# Mutating a nanobody against a bacterial LysR family regulator

The nanobody covers a largely helical surface of its target, a bacterial LysR family transcriptional regulator, along with a short strand and nearby loops. Hydrophobic side chains lie among charged ones across this patch.

Target: MELRHLKYFVTVAEELSFSRAAVRLDISQPTLSRQIKNLEDELNVVLFLRQSDGLILTEGGKFFLEQSKRYFTSQSCRRANPQGSLH

Starting nanobody: QVQLVESGGGSVQAGGSLRLSCAASGQTSNIFRMGWFRQAPGKEREGVAALHIILATPYYADSVKGRFTVSLDNAKNTVYLQMNSLKPEDTALYYCAAKGWVPRPNGTYGPEYYWGQGTQVTVSA

Computed backbone of the complex, before any changes:
């Protein structure tokens, strides 16, 4: 599992939208969807469901988001951001 | 359930600075986005700045880019909006907002939205 797939997953979860996440990641929506599918196949778990009221997380999706959160919050990325940071 | 409390509003001359704070309390571990909206009299509420919590990625409205900075103190569950080079057009009621994942009865998780009461910012010429 590559770190970029983790970033893609978290970005979709934070945007609640594949299309907005794709724009933010500067990749096509079909590419993002394929990468998420590949991640789901690797983990052998479905992470997202589409319902009439929007995008939701499965139980496995929430668990994986918590693991991803621990990874990213242990990194130094929290003091600065790439677009509007004071650093 | 999450509660959001804003502070730091007030009156300032054009060109001045203010710093808004928004403290989150309650079940804050599920929050994935915090940010700021504003509403001037007679206008629709508009997004000003937001921070995606996990990746720490900010977003800014074009009208505030380069002047406003959003940041997070994760230990205090507090998001800040530093407002520099203020203009009379920035006069508005500023609201803190947050989104979080909450459990549903079938074991899935859906988004939930939270709003503060707002804090007034007034910029005089």
């Amino acid at each position: 599992m590559e770190l970029r797939h983790l970033k893609y997953f978290v970005t979709v979860a934070e945007e609640l939208s594949f299309s907005r996440a794709a724009v933010r990641l500067d990749i096509s929506q079909p590419t993002l969807s394929r990468q998420i599918k590949n991640l789901e196949d690797e983990l052998n778990v479905v992470l997202f469901l589409r319902q009439s009221d929007g995008l939701i997380l499965t139980e496995g999706g929430k668990f994986f988001l918590e693991q991803s959160k621990r990874y990213f919050t242990s990194q130094s990325c929290r003091r600065a951001n790439p677009q509007g940071s004071l650093h | 359930q999450v509660q959001l409390v804003e502070s730091g509003g007030g009156s300032v001359q054009a060109g001045g600075s203010l710093r808004l704070s928004c403290a989150a309390s309650g079940q804050t571990s599920n929050i994935f986005r915090m940010g700021w909206f504003r509403q001037a009299p007679g206008k629709e509420r508009e997004g000003v700045a937001a921070l995606h919590i996990i990746l720490a990625t900010p977003y800014y409205a074009d009208s505030v880019k380069g002047r406003f900075t959003v940041s997070l103190d994760n230990a205090k569950n507090t998001v800040y909006l530093q407002m520099n080079s203020l203009k009379p057009e920035d006069t508005a009621l500023y609201y803190c907002a947050a989104k979080g994942w909450v459990p549903r009865p079938n074991g899935t998780y859906g988004p939930e939205y939270y709003w503060g009461q707002g804090t007034q910012v007034t910029v005089s010429a």

All structures and binding outcomes here are computational estimates, and none has been measured. Numbering is sequential along each chain, without an antibody scheme. Mutations are always in the binder, and each design is compared with its parent, the best design so far.

## Design 1: H52R, T57E, P58R

If these CDR2 mutations are introduced, binding is predicted to stay about the same. Arg52 forms a salt bridge with target Glu14, and Glu57 with target Lys7. However, Arg52 sits near the like-charged target Arg24, to which His52 hydrogen-bonded, and the shifted pose loses two backbone hydrogen bonds to Glu14. Gains and losses may cancel, and the parent stays.

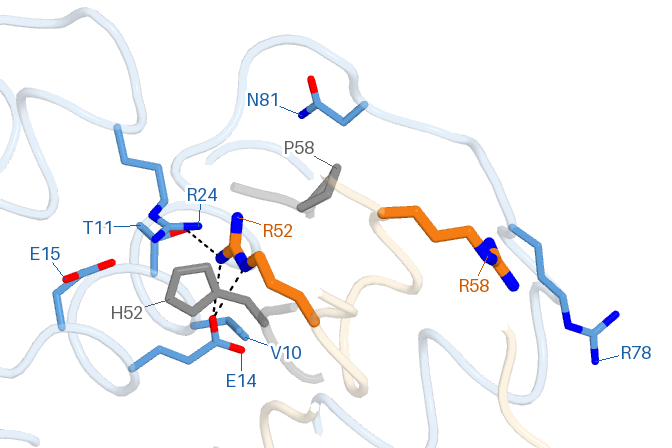
H52R and P58R near target Glu14, Arg24 and Asn81, with old side chains gray, new ones orange and target residues blue. The close-ups each come from a single predicted structure, whose polar contacts are dashed; the discussion ignores those that don't recur across predictions.

## Design 2: H52Y, A56G, Y109W

Relative to the parent, this design is predicted to bind better. In a shifted pose, Tyr52 packs against target Glu14, Glu15 and Arg24 as histidine did, and an uncharged ring plausibly suits these mixed charges. Gly56 makes no steady contact, while Trp109 in CDR3 keeps the backbone hydrogen bond to target Leu57. No single mutation can be credited, and all three carry forward.

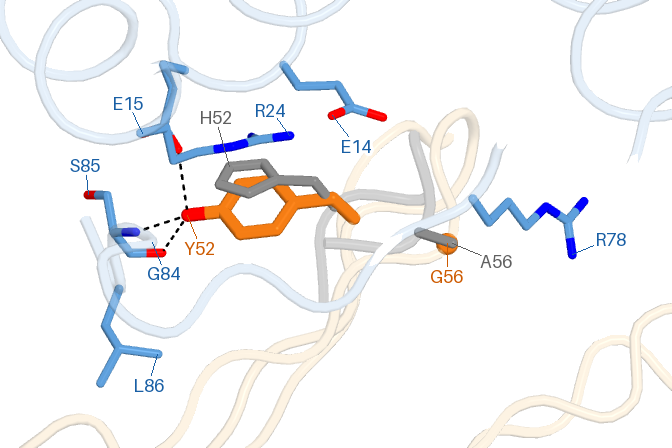
H52Y and A56G near target Glu14, Glu15, Arg24 and Arg78.

## Design 3: R33K, A50E

With R33K in CDR1 and A50E in CDR2, the modelled binder appears to underperform the parent. Neither new residue touches the target steadily, so the effect may be indirect: the pose moves, and binder Ile54 and Leu55 lose their backbone hydrogen bonds to target Glu14.

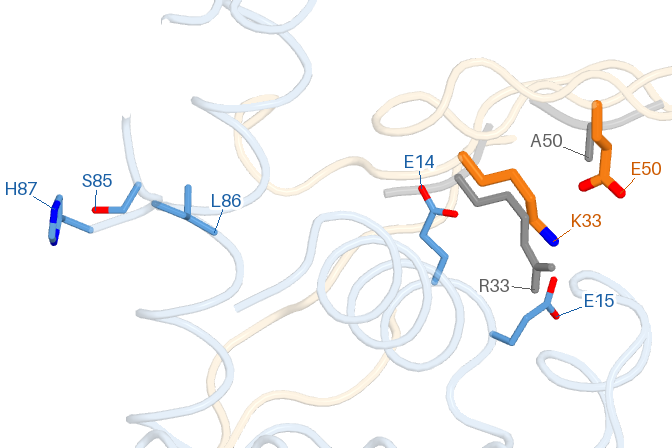
R33K and A50E near target Glu14 and Glu15.

## Design 4: G107K, T108S, G110S

The predicted outcome of these CDR3 mutations is a less stable complex. Lys107 adds a backbone hydrogen bond to target Glu59, but Ser108, lacking threonine's methyl group, gives up packing against target Ile56. Replacing two glycines may also restrict the loop.

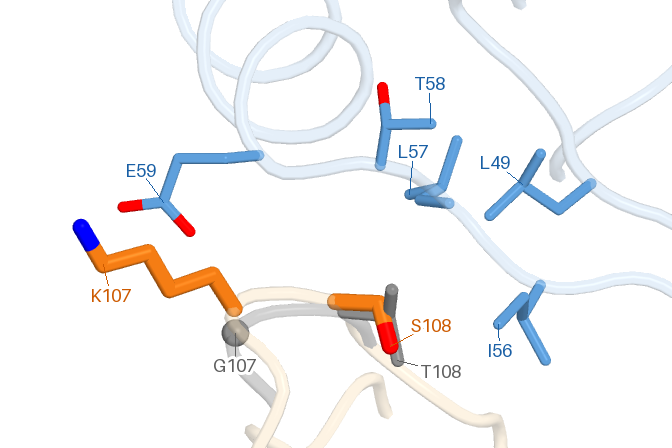
T108S and G107K beside target Ile56 through Glu59.

## Design 5: S29D, G107A

Introduced into this binder, S29D and G107A are a predicted setback for binding. Asp29 in CDR1 keeps the backbone hydrogen bond to target Lys69, and Ala107 adds packing against target Glu59. The contacts do not explain the decline.

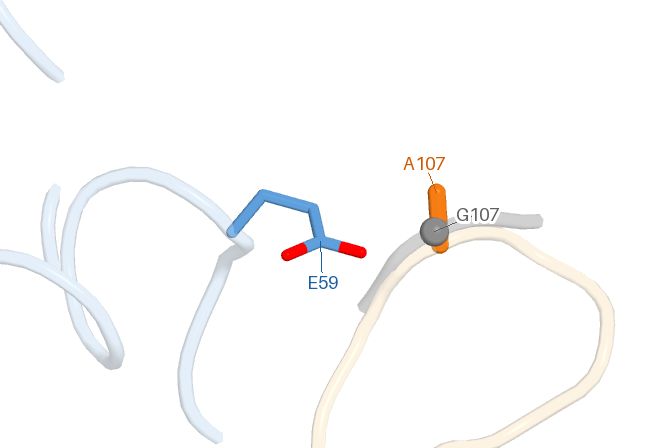
G107A beside target Glu59.

## Design 6: N30D, P58T, P111I

Once these mutations are in the sequence, affinity is expected to be far higher. Asp30 turns a hydrogen bond with target Lys62 into a salt bridge, despite the nearby target Glu66. Ile111 packs against target Leu16 as proline did, and Thr58 only grazes the target.

Binder Trp101 gains a hydrogen bond to the backbone of target Ala13, and Trp109 packs against target Leu57, although Tyr52 and Ile54 lose some contacts. Charge pairing and a better-seated CDR3 may both contribute. This becomes the parent.

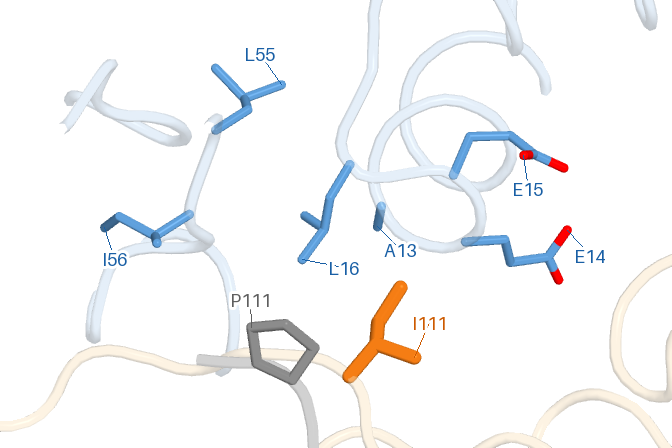
P111I near target Ala13, Leu16 and Ile56.

## Design 7: Y52W, L55P, Y59R

If these mutations enter CDR2, predicted binding weakens sharply, and no reliable pose emerges. In the parent, Leu55 packs against target Val10 and Phe72, and Tyr59 against target Asn81, Gly84 and Leu86. Proline could distort the loop, or tryptophan could crowd position 52, but the cause is unresolved.

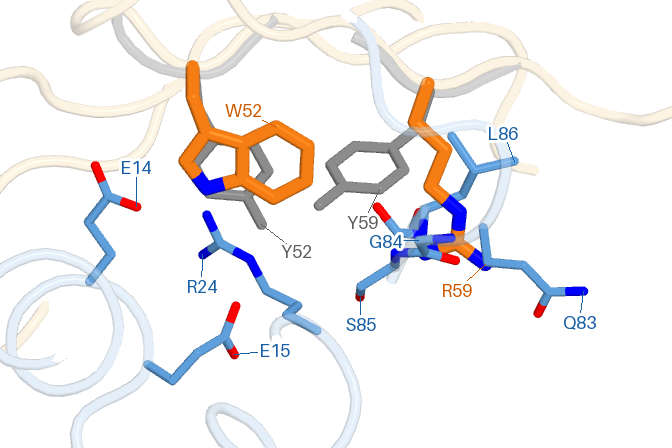
Y59R and Y52W laid onto the parent's pose, near target Glu14, Arg24 and Leu86.

## Design 8: Y52W, W101M, I111L

Relative to the parent, this design is predicted to bind far worse, again without a trustworthy pose. Methionine can neither donate Trp101's hydrogen bond to target Ala13 nor reproduce its flat surface against target Glu14 and Leu65. Y52W, shared with the previous design, is also a suspect.

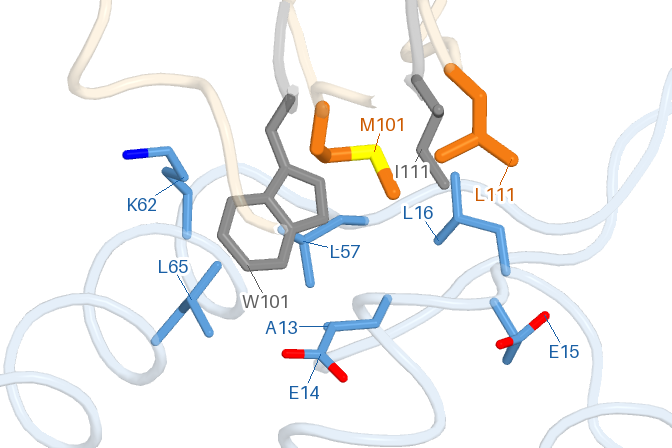
W101M and I111L laid onto the parent's pose, near target Ala13, Leu16 and Leu65.

## Design 9: I54M, G107S, I111P

With these mutations in place, the modelled binder falls far short of the parent. Met54 gains contacts with target Leu65 and Ser68 but loses Ile54's packing on target Phe72. With proline back at 111, Trp101 loses its hydrogen bond to target Ala13. This hints that Ile111 helps seat CDR3, though Met54 and Ser107 confound the comparison.

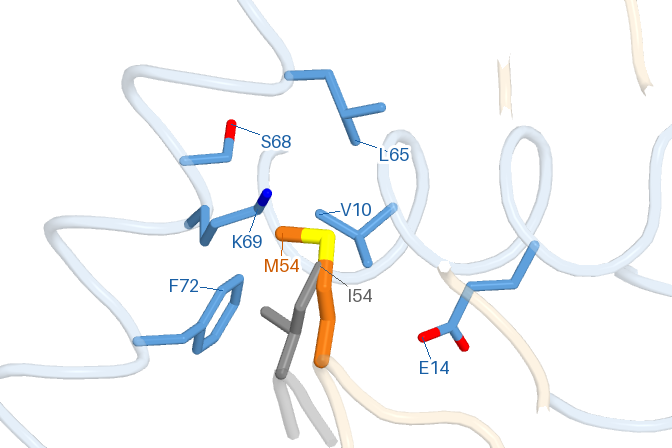
I54M among target Val10, Leu65, Lys69 and Phe72.

## Design 10: Y59D, G110S, I111V

The computed outcome here is a strongly destabilized complex. Val111 still packs against target Leu16, but Asp59 loses the tyrosine's contacts with the target's tail, Ser110 makes no steady contact, and the pose shifts. A short, charged side chain may poorly replace that ring.

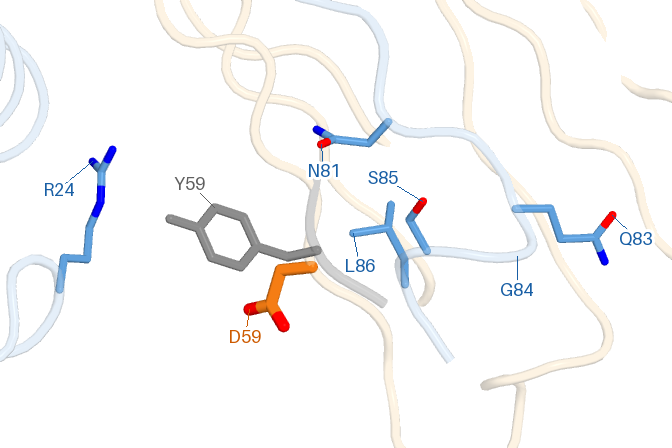
Y59D near target Asn81, Gly84 and Leu86.

## Design 11: G56P, R104D

Introduced together, G56P and R104D are a large predicted setback. Arg104 in CDR3 paired with target Asp53 and packed against target Ile56, while Asp104 does neither in the shifted pose. The reversed charge may be repelled by Asp53, and Pro56 may strain CDR2.

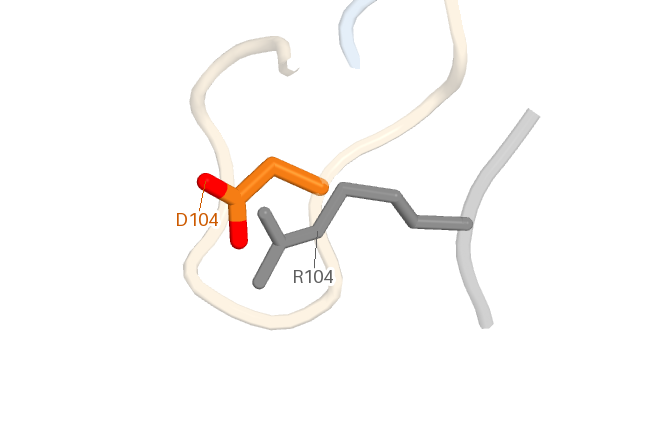
R104D, with the old binder laid onto the new pose and no target residue close enough to draw.

## Design 12: L55F, T57E, W109Y

Once these mutations are in, predicted affinity is essentially unchanged. Phe55 keeps leucine's contacts with target Val10 and Phe72, and Tyr109 keeps those of tryptophan. Glu57 forms a salt bridge with target Arg24 but approaches target Glu14, which may offset it. The parent stays.

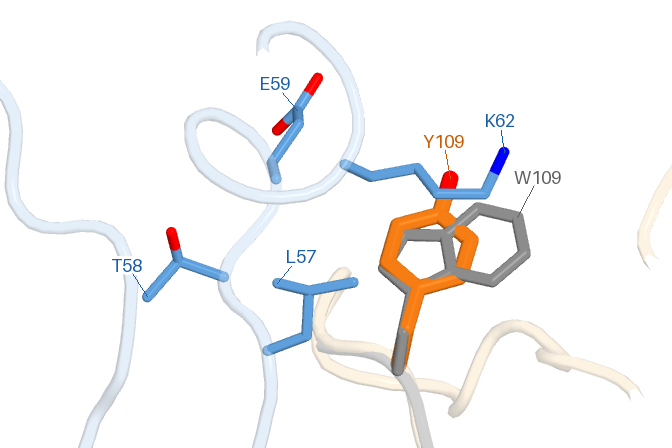
W109Y beside target Leu57 and Lys62.

## Design 13: T57E, R104L

If T57E is introduced with R104L, binding is predicted to improve. Glu57 trades threonine's packing on target Asn81 for the salt bridge with target Arg24, still near target Glu14. Leu104 gives up the pairing with target Asp53, which therefore seems dispensable. T57E also appears in two neutral designs, so it cannot simply take the credit. Both mutations carry forward.

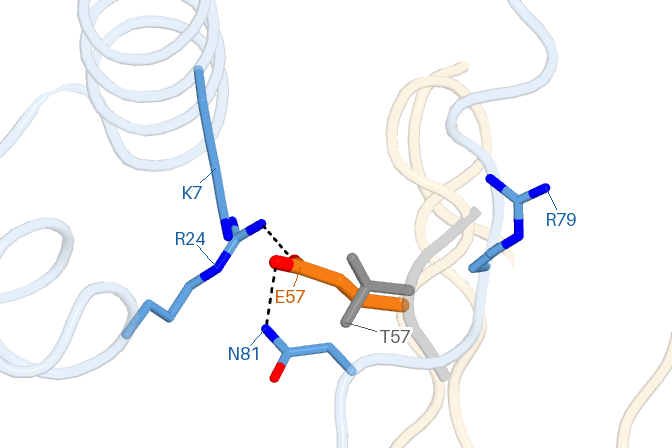
T57E near target Lys7, Arg24 and Asn81.

## Design 14: W109Y, G110T

Relative to the new parent, this design is expected to bind about the same and is not kept. Tyr109 preserves the backbone hydrogen bond to target Leu57 and packing against Leu57 and Lys62, suggesting either ring serves. Thr110, like glycine, only brushes target Leu16.

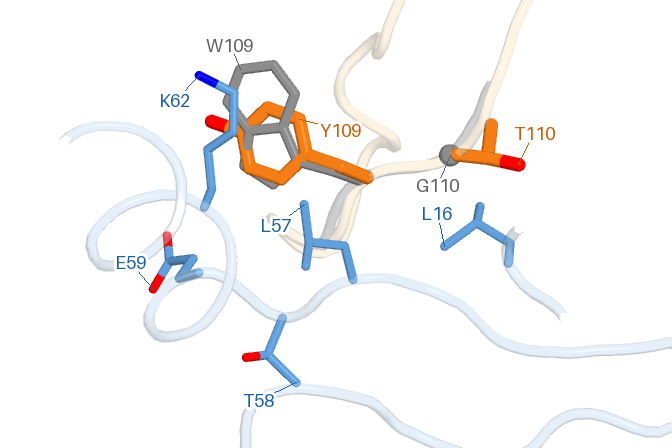
W109Y and G110T near target Leu16, Leu57 and Lys62.

## Design 15: T108G, W109Y

With T108G and W109Y in place, the modelled binder appears to match the parent, which stays. Gly108 loses packing against target Ile56, but binder Leu104 now packs there, perhaps compensating. Lost packing at 108 is thus not always costly.

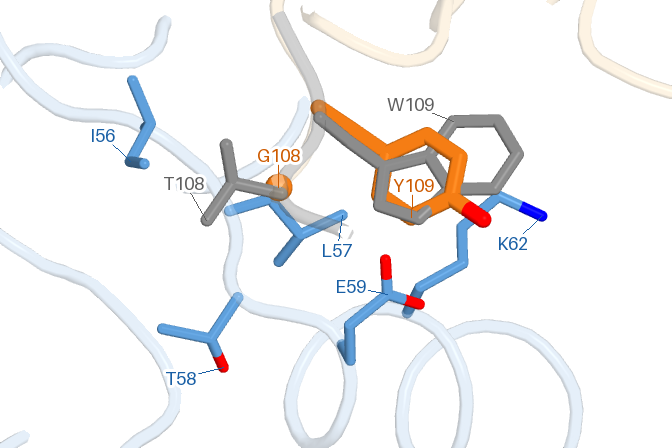
W109Y and T108G along target Ile56, Leu57 and Lys62.

## Design 16: F32Y, Y52N, W101M

The predicted outcome is a much less stable complex, with no dependable pose. All three original rings pack against target Glu14, and two are replaced by smaller, nonaromatic side chains. Losing that shared cover is a plausible cause.

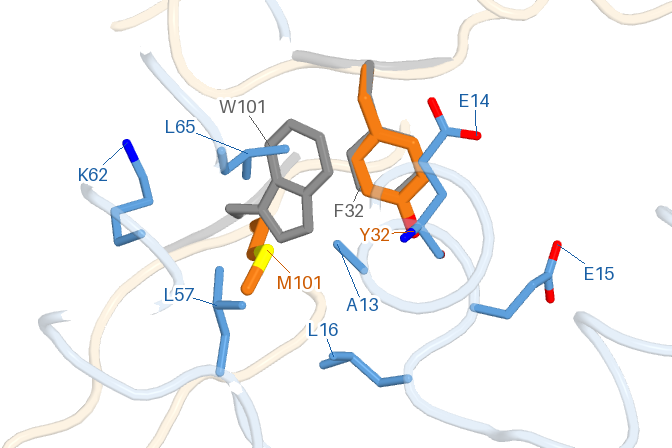
W101M and F32Y laid onto the parent's pose, near target Ala13, Glu14 and Leu65.

## Design 17: Y52K, Y59S, G107V

Introduced into the parent, these mutations are a major setback for predicted binding. Lys52 loses tyrosine's packing on target Glu14 and brings positive charge beside target Arg24. Ser59 makes no steady contact, and Val107 gains contacts with target Glu59. Repulsion may contribute, though Arg52 was tolerated in design 1, where it also paired with Glu14.

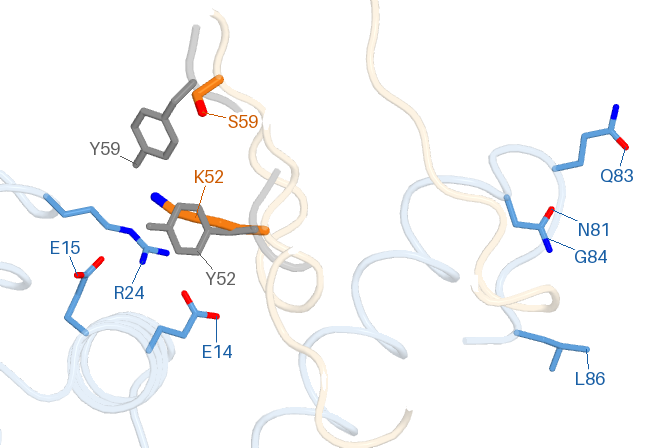
Y52K and Y59S near target Glu14, Glu15 and Arg24.

## Design 18: F32Y, E57K

Once F32Y and E57K are in, affinity is expected to be far lower. Tyr32 keeps its packing on target Glu14 and adds a hydrogen bond to that residue's backbone. Lys57 loses the salt bridge to target Arg24, making charge reversal the likelier cause, although it is not isolated.

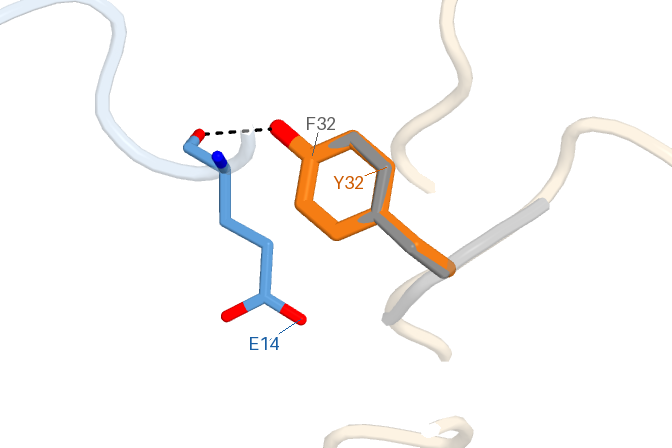
F32Y beside target Glu14.

## Design 19: I54V, G56R, Y59L

If these mutations are introduced, predicted binding stays about the same. Val54 retains isoleucine's contacts with target Val10, Lys69 and Phe72. Arg56 hydrogen-bonds to the backbone of target Thr73 and Gln75, and Leu59 packs against the target's tail. These additions bring no clear gain, so the parent stays.

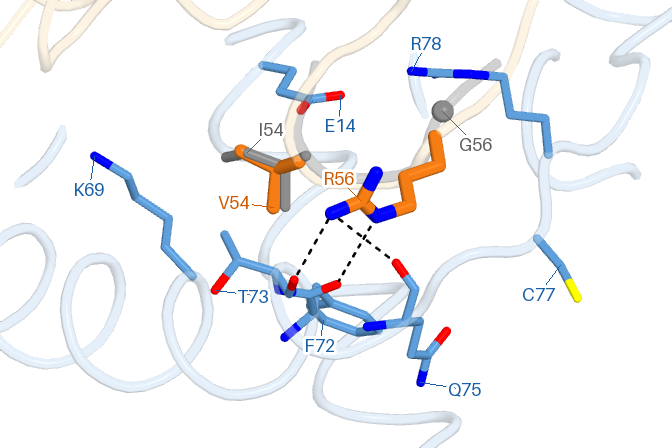
I54V and G56R near target Lys69, Phe72, Gln75 and Arg78.

## What this target wants from a binder

Design 13 is the best overall, with a confidently modelled interface and far better predicted binding than the start. It carries N30D, H52Y, A56G, T57E, P58T, R104L, Y109W and P111I.

Final nanobody: QVQLVESGGGSVQAGGSLRLSCAASGQTSDIFRMGWFRQAPGKEREGVAALYIILGETYYADSVKGRFTVSLDNAKNTVYLQMNSLKPEDTALYYCAAKGWVPLPNGTWGIEYYWGQGTQVTVSA

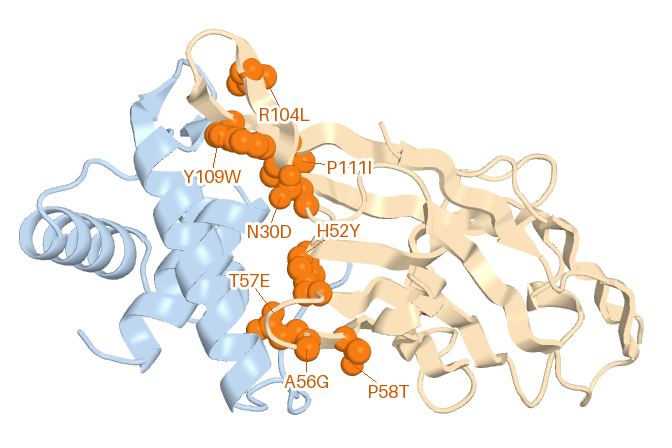
The final complex, with the target pale blue, the binder pale orange and side chains that differ from the start as orange spheres.

Because mutations come in groups, individual preferences are inferences. The predictions favor aromatic cover around target Glu14 from binder Phe32, Tyr52 and Trp101, with Trp101 also hydrogen-bonding to target Ala13. They favor hydrophobic side chains at binder 54 and 55 against target Val10 and Phe72, and isoleucine at 111 against target Leu16. At 109, tryptophan or tyrosine suits target Leu57 and Lys62. Acidic residues at binder 30 and 57 complement target Lys62 and Arg24.

The predictions disfavor designs that replace Trp101 with methionine, put tryptophan, asparagine or lysine at 52, place lysine at 57, or introduce proline at 55 or 56. Every design replacing Gly107 also fares worse, despite new contacts with target Glu59. Extra contacts at the edge seem to matter less than preserving the central packing and matching the target's charges.